# A nanobody against polyhydroxyalkanoic acid synthase, residue by residue

The target sequence, from bacterial polyhydroxyalkanoic acid synthase: MSEPVTVDIPHKLGKAEARRRVEQGFGKLADFIPGGSVTQHAWTGDSLSFTVEGMGQRIAARLDIAEDKVHAVVDLPPFLALFADKIRGKLAKEGPRLLE

The starting nanobody: QVQLQESGGGLVQAGGSLRLSCTTSGFTISSYLLSWFRQAPGEEREFVGEIPQSGGSTRYADSVKGRFTISRDNAKNTFYLQMNSLKTEDTAVYYCARSAGFGFDPNDLDLYVPWGQGTQVTVSS

In silico complex, binder last:
Amino acid sequence: MSEPVTVDIPHKLGKAEARRRVEQGFGKLADFIPGGSVTQHAWTGDSLSFTVEGMGQRIAARLDIAEDKVHAVVDLPPFLALFADKIRGKLAKEGPRLLE
Amino acid sequence: QVQLQESGGGLVQAGGSLRLSCTTSGFTISSYLLSWFRQAPGEEREFVGEIPQSGGSTRYADSVKGRFTISRDNAKNTFYLQMNSLKTEDTAVYYCARSAGFGFDPNDLDLYVPWGQGTQVTVSS
Repeated sequence: MSEPVTVDIPHKLGKAEARRRVEQGFGKLADFIPGGSVTQHAWTGDSLSFTVEGMGQRIAARLDIAEDKVHAVVDLPPFLALFADKIRGKLAKEGPRLLE
Repeated sequence: QVQLQESGGGLVQAGGSLRLSCTTSGFTISSYLLSWFRQAPGEEREFVGEIPQSGGSTRYADSVKGRFTISRDNAKNTFYLQMNSLKTEDTAVYYCARSAGFGFDPNDLDLYVPWGQGTQVTVSS
């Protein structure tokens, strides 16, 4: 029923460098929530799963690292799913910060 | 089914005070971020302030800090905007809204649902 929000962030870094930059930078995604912080994260192979909490919100996300892109998957609770298109747009616009 | 309705607007002289109420139905306000906006004639809606679900800090637009206070009464499904030291530039239609709590810019109006219908506040000099 509820769909996750997905975003592809293209890159030309190759998997190893992209993975390294994601490890260094994924915490910047907490900035989408005022006062947000990463409270948990874990790697499984080339996928990073993490949780951002702030302002009473809790959002789970996964970043799958590939040779030419990072595939982001964000699980939205039913209320936030009402904003899925807007959230996708904002993540696509700001998501490349992960790879800087 | 999910509804917000503002009340308490009116005419007040500069320097005065006014309290707005936002009465809600169809959801439990303690579970959501709740926000106040205002819209002066010919302008876009502008963020005024927001109160979190828990006992976290409210936040306010710079133009109202120190003068406006947001509070909530979860038992009454109502939250409030106390406006003190009112100025003529505070004249606007005031709206309450339920916030997604997501994004860098609180004035991103697409991240709020639902909105109330608005209540007029007029500050005369």

Residues are numbered sequentially along each chain, without an antibody numbering scheme. The site is largely hydrophobic. Target helices supply F32, F79, L80, F83 and I87, along with the lysines K86 and K90. Loops add I33, P34, M55 and G56, and Q57 lies in a strand.

The starting nanobody meets target F79 and M55 with CDR1, and reaches M55 and G56 with CDR2. Its CDR3 covers the helical phenylalanines and both lysines.

Each variant is built from the best design so far, the incumbent, and compared with it. All structures and effects come from computation and interface scoring, with no experimental measurement.

## CDR3 and CDR1 against the helices

G103L is inferior to the starting design by the score. Binder G103, in CDR3, makes a backbone-to-backbone hydrogen bond with target F32. With leucine there, the model cannot place the nanobody reliably, so the fate of the new side chain is unknown.

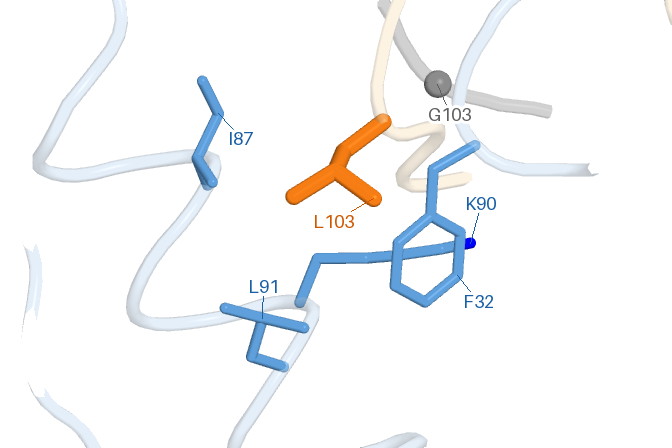
G103L beside target F32, I87, K90 and L91, with the old side chain in gray, the new one in orange and target residues in blue. In every panel, a dashed line is a polar contact in that particular model; only those that persist from model to model count as bonds in the text.

With A100T+G103V+D110Y, the modelled interface deteriorates sharply. Binder A100 rests on target F83, G103 bonds to F32, and D110 lies against K86. All three CDR3 positions grow and no dependable binding mode remains, but the blame cannot be assigned to any one mutation.

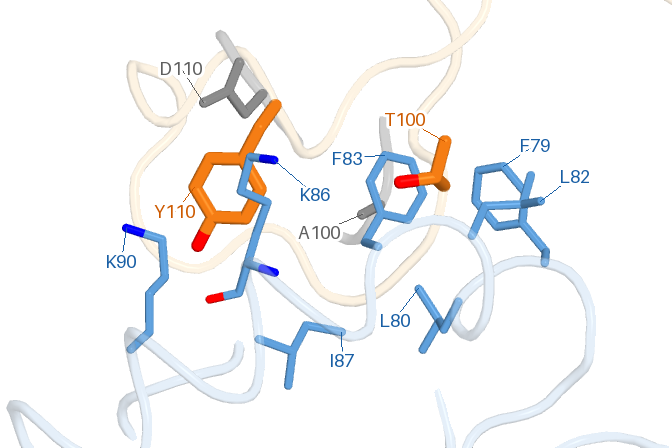
D110Y and A100T, overlaid on the incumbent's pose, near target F79, F83, K86 and K90.

G101E is computed to be strongly unfavorable. This CDR3 glycine only grazes target F32, I33 and P34, so lost contacts hardly explain why the variant has no settled position. The loop may need glycine's backbone freedom, or lack room for a side chain.

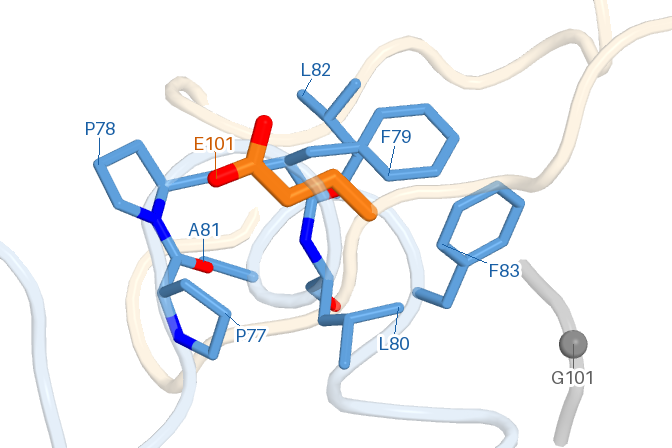
G101E, overlaid on the incumbent's pose, with the target stretch from P77 to F83.

Y32R is inferior by the score. Binder Y32, in CDR1, leans on target F79, and the arginine variant cannot be placed with confidence. A charged, flexible side chain is probably a poorer partner for phenylalanine than another ring.

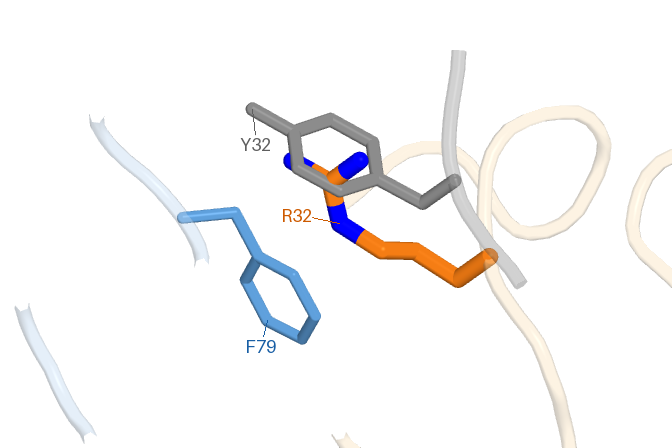
Binder mutation Y32R beside target F79.

The combination F102I+F104M+D108P is far inferior by the score. In the incumbent, binder F102 touches target F32 and I87, F104 touches D31 and F32, and D108 forms a salt bridge with K90. Two rings and a charge disappear together, leaving no credible complex, and any of these losses could matter.

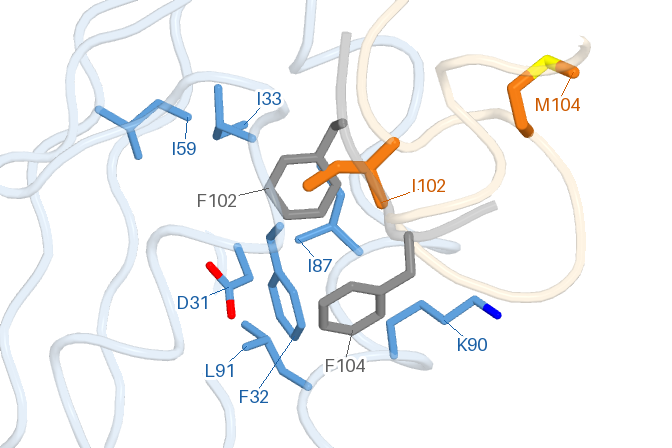
F102I and F104M among target D31, F32, I87 and K90.

## CDR2 at the M55 loop

Q53P improves the modelled interface and becomes part of the incumbent. Binder Q53 hydrogen-bonds to the backbone of target M55 and G56 and also rests against M55. Proline gives up the bonds and keeps the nonpolar contact. The contacts alone do not explain the gain, though proline may stiffen CDR2 in a useful shape.

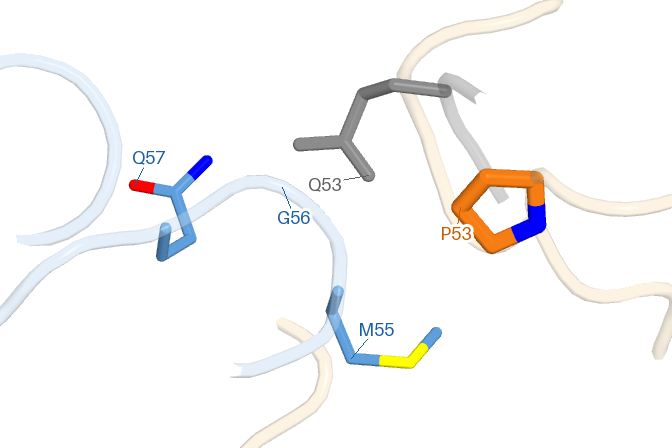
Q53P beside target M55, G56 and Q57.

## Around the phenylalanines

L33F+L111W+V113D is computed to be unfavorable. Binder F33 still meets target M55, D113 still meets F83, and W111 adds I87 to the leucine's partners, F83, K86 and K90. Elsewhere, binder F102 trades target K90 for L80, P53 leaves M55, and G103 loses its hydrogen bond to F32. The larger rings may nudge the loops out of place, although no mutation is isolated here.

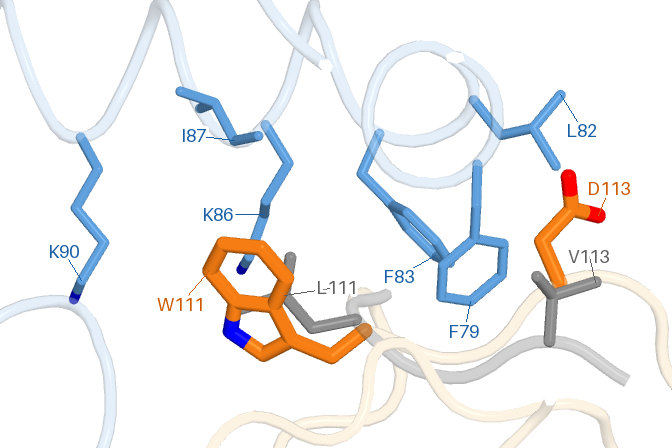
L111W and V113D against target F83, K86, I87 and K90.

The modelled interface deteriorates greatly with L111G. Binder L111 spans target F83, K86 and K90, and without its side chain the nanobody has no reliable placement. Leucine plausibly suits this spot because lysines, despite their charged tips, offer long hydrocarbon stems to pack against.

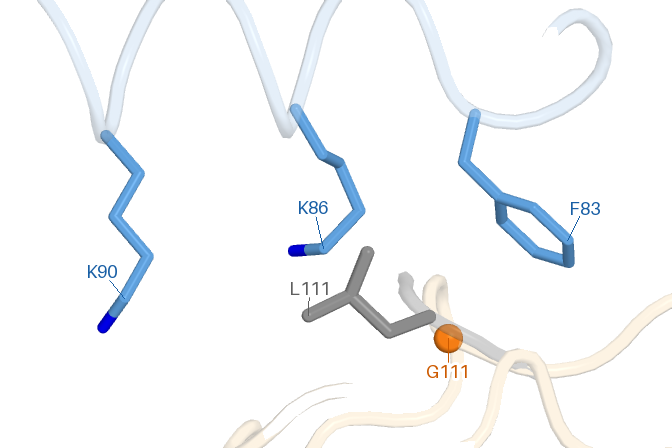
L111G facing target F83, K86 and K90.

Y32R, now made on the incumbent carrying P53, is far inferior by the score. Once more the tyrosine that meets target F79 is removed, and the predicted complex becomes uncertain. Similar results in two backgrounds suggest that the ring is useful.

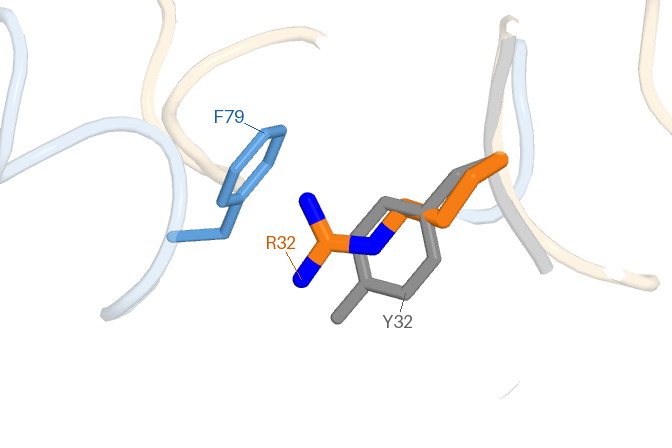
Y32R, overlaid on the incumbent's pose, next to target F79.

G103R is computed to be unfavorable. The arginine keeps the backbone bond to target F32 and adds packing against F32 and P34. Its neighbors rearrange: binder F102 exchanges target K90 for L80, while F104 exchanges D31 for K90. The added contacts apparently do not repay that adjustment, or the cost of a positive charge at a site bearing lysines.

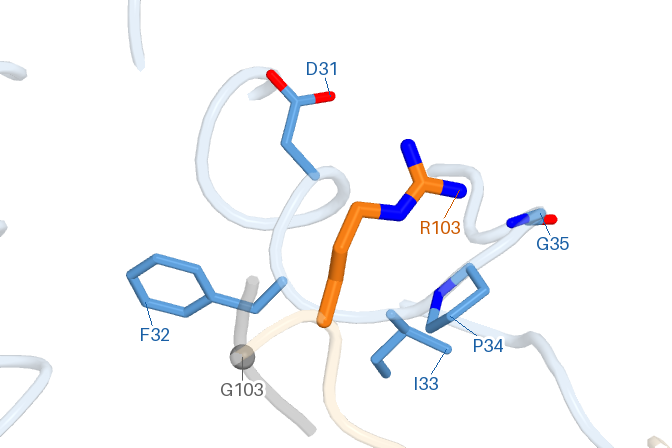
G103R along the target segment from D31 to G35.

Y112N is far inferior by the score. Binder Y112 makes only glancing contact with target F83, yet the asparagine variant yields no trustworthy pose. The contacts do not account for this, and the ring may instead support the shape of CDR3.

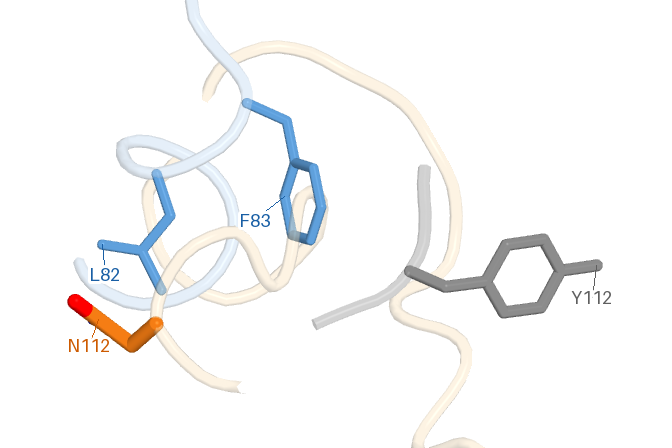
Y112N, overlaid on the incumbent's pose, near target L82 and F83.

With Y32I+G101I+D110Y, the modelled interface deteriorates severely. The binder loses its ring against target F79, its glycine near the F32 to P34 segment, and the salt bridge that D110 makes with K86 in this incumbent. No clear binding mode survives, and the three effects cannot be separated.

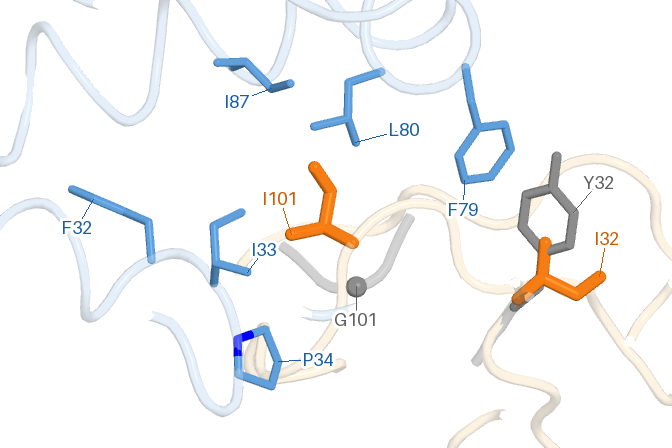
G101I and Y32I, overlaid on the incumbent's pose, with target F32, I33, P34 and F79.

## CDR3 from the lysines to target F32

D108Y+D110Y+Y112K is computed to be strongly unfavorable. Binder D108 forms salt bridges with target K86 and K90, D110 pairs with K86, and Y112 skims F83. The variant cannot be positioned reliably. Removing two acids and adding a base probably spoils the charge match, though losing Y112 could also contribute.

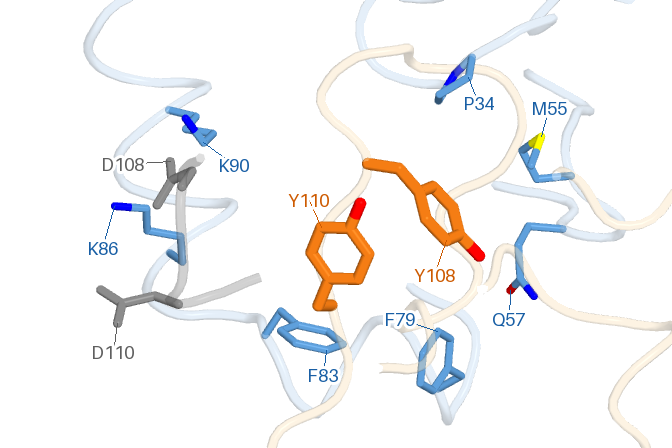
D110Y and D108Y, overlaid on the incumbent's pose, with target residues including F83, K86 and K90.

G101K is far inferior by the score. Like glutamate earlier, lysine replaces a glycine that scarcely reaches target F32, I33 and P34, and leaves the pose undetermined. Since opposite charges fare alike, size or backbone geometry is a likelier cause than the sign of the charge.

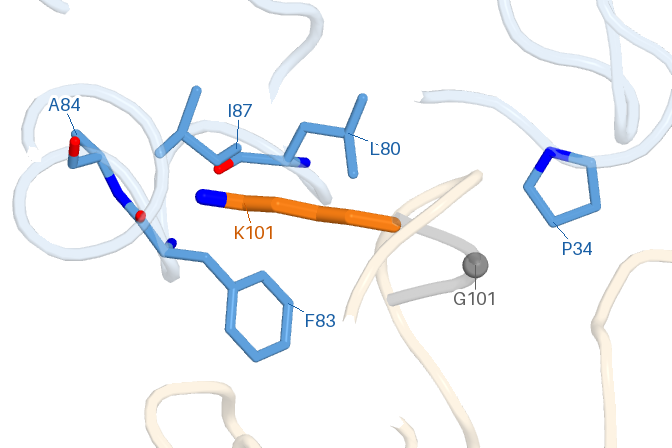
G101K, overlaid on the incumbent's pose, near target P34, L80, F83 and I87.

D110V makes the modelled interface deteriorate sharply. Binder D110 both lies against target K86 and pairs with its charge. Valine cannot form that salt bridge, and no convincing complex emerges. This single mutation points to the value of the aspartate more directly than the combinations containing D110Y do.

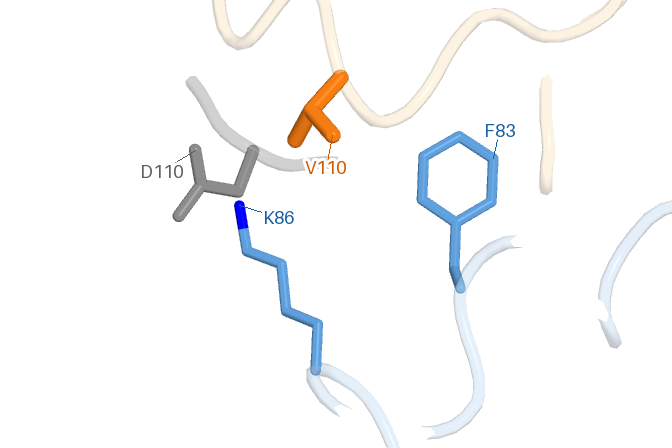
D110V beside target F83 and K86.

G103L, this time in the P53 background, is superior by the score and is carried forward. The backbone bond to target F32 gives way to leucine packing against L80 and I87, a good hydrophobic match. Binder F102 leaves target F32, I87 and K90 and picks up P34. Binder A100 gains target F79, and S31 gains a backbone hydrogen bond to Q57.

The same mutation is unfavorable in the starting design, which differs only at position 53. Its value therefore seems to depend on how the other loops sit.

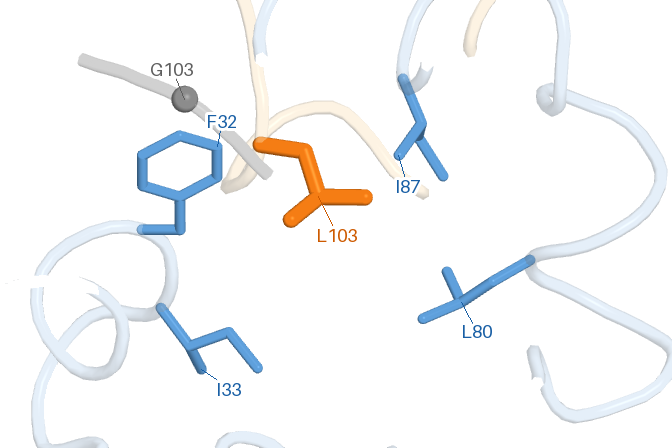
G103L among target F32, I33, L80 and I87.

## The hydrophobic patch and its edges

F102L+F104Y+V113W is computed to be strongly unfavorable. In the new incumbent, binder F102 covers target I33, P34 and M55, F104 lies on K86, I87 and K90, and V113 meets L82 and F83. The variant has no dependable pose. A lost ring, an added hydroxyl or the bulk of tryptophan could each disturb this packing.

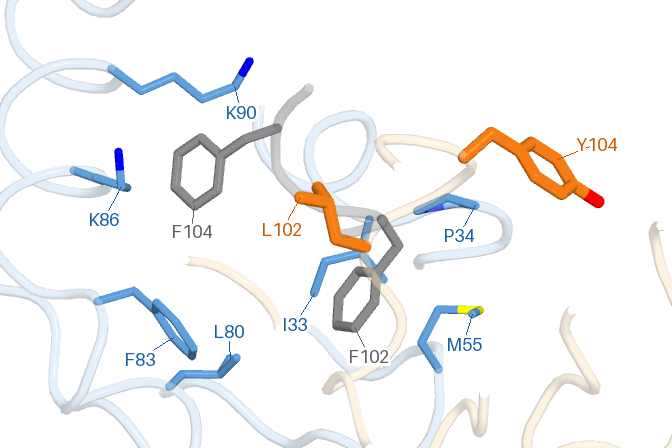
F102L and F104Y, overlaid on the incumbent's pose, with target I33, P34, M55, K86 and K90.

P52E+P53Q+V113D improves the modelled interface, and this variant becomes the incumbent. Binder P52 barely reaches target M55, whereas E52 packs against it. The restored Q53 hydrogen-bonds to target Q57, and D113 keeps F83 while letting go of L82.

The whole pose shifts. Binder L33 gains target Q57 and F79, and E50 gains M55, while R98 and A100 leave F79 and S31 loses its bond to Q57. A closer fit around M55 may explain the improvement, but no single mutation can take the credit.

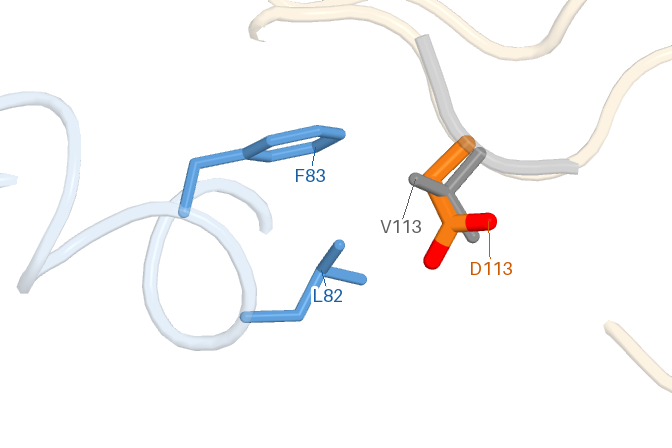
V113D near target L82 and F83, with the earlier binder overlaid on the variant's pose.

## The whole interface

The best design of the series is far superior to the start by the score, and its interface is predicted with confidence. It carries P52E+G103L+V113D, with position 53 back at glutamine.

Its sequence: QVQLQESGGGLVQAGGSLRLSCTTSGFTISSYLLSWFRQAPGEEREFVGEIEQSGGSTRYADSVKGRFTISRDNAKNTFYLQMNSLKTEDTAVYYCARSAGFLFDPNDLDLYDPWGQGTQVTVSS

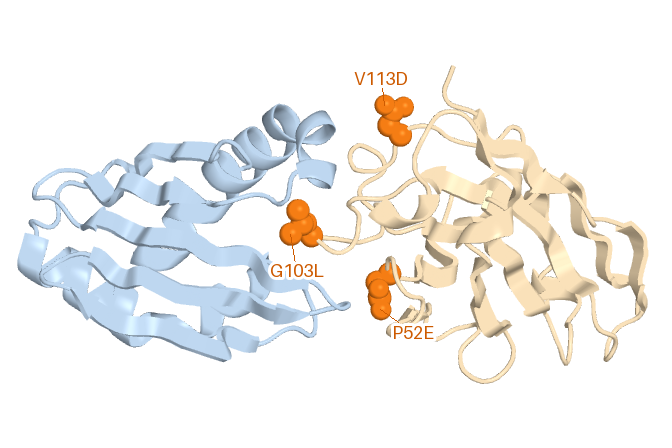
The final complex, with the target in pale blue, the binder in pale orange and the side chains that differ from the start as orange spheres.

The predictions favor a hydrophobic center in CDR3. Binder F102 reaches target I33, M55, Q57, I59, F79 and L80. L103 and F104 share target F32 and I87, and F104 now supplies the backbone hydrogen bond to F32. Leucine at 103 helps only in a suitable background.

Beside that center, the models prefer acids at binder 108 and 110, both finally paired with target K90, and a nonpolar side chain such as leucine at 111. They also favor an aromatic ring at binder 32 against target F79. Target M55 is surrounded by binder L33, E50, E52, S57 and R59, while Q53 offers target Q57 a polar partner. At binder 113, either valine or aspartate can sit against target F83.

The changes to avoid, by these predictions, are removing the CDR3 acids, stripping the side chain from L111, and placing arginine at binder 32 or 103. Combinations that replace both F102 and F104 also fare badly. Binder G101 and Y112 are best kept: they hardly touch the target, yet every variant that alters either is computed to be strongly unfavorable.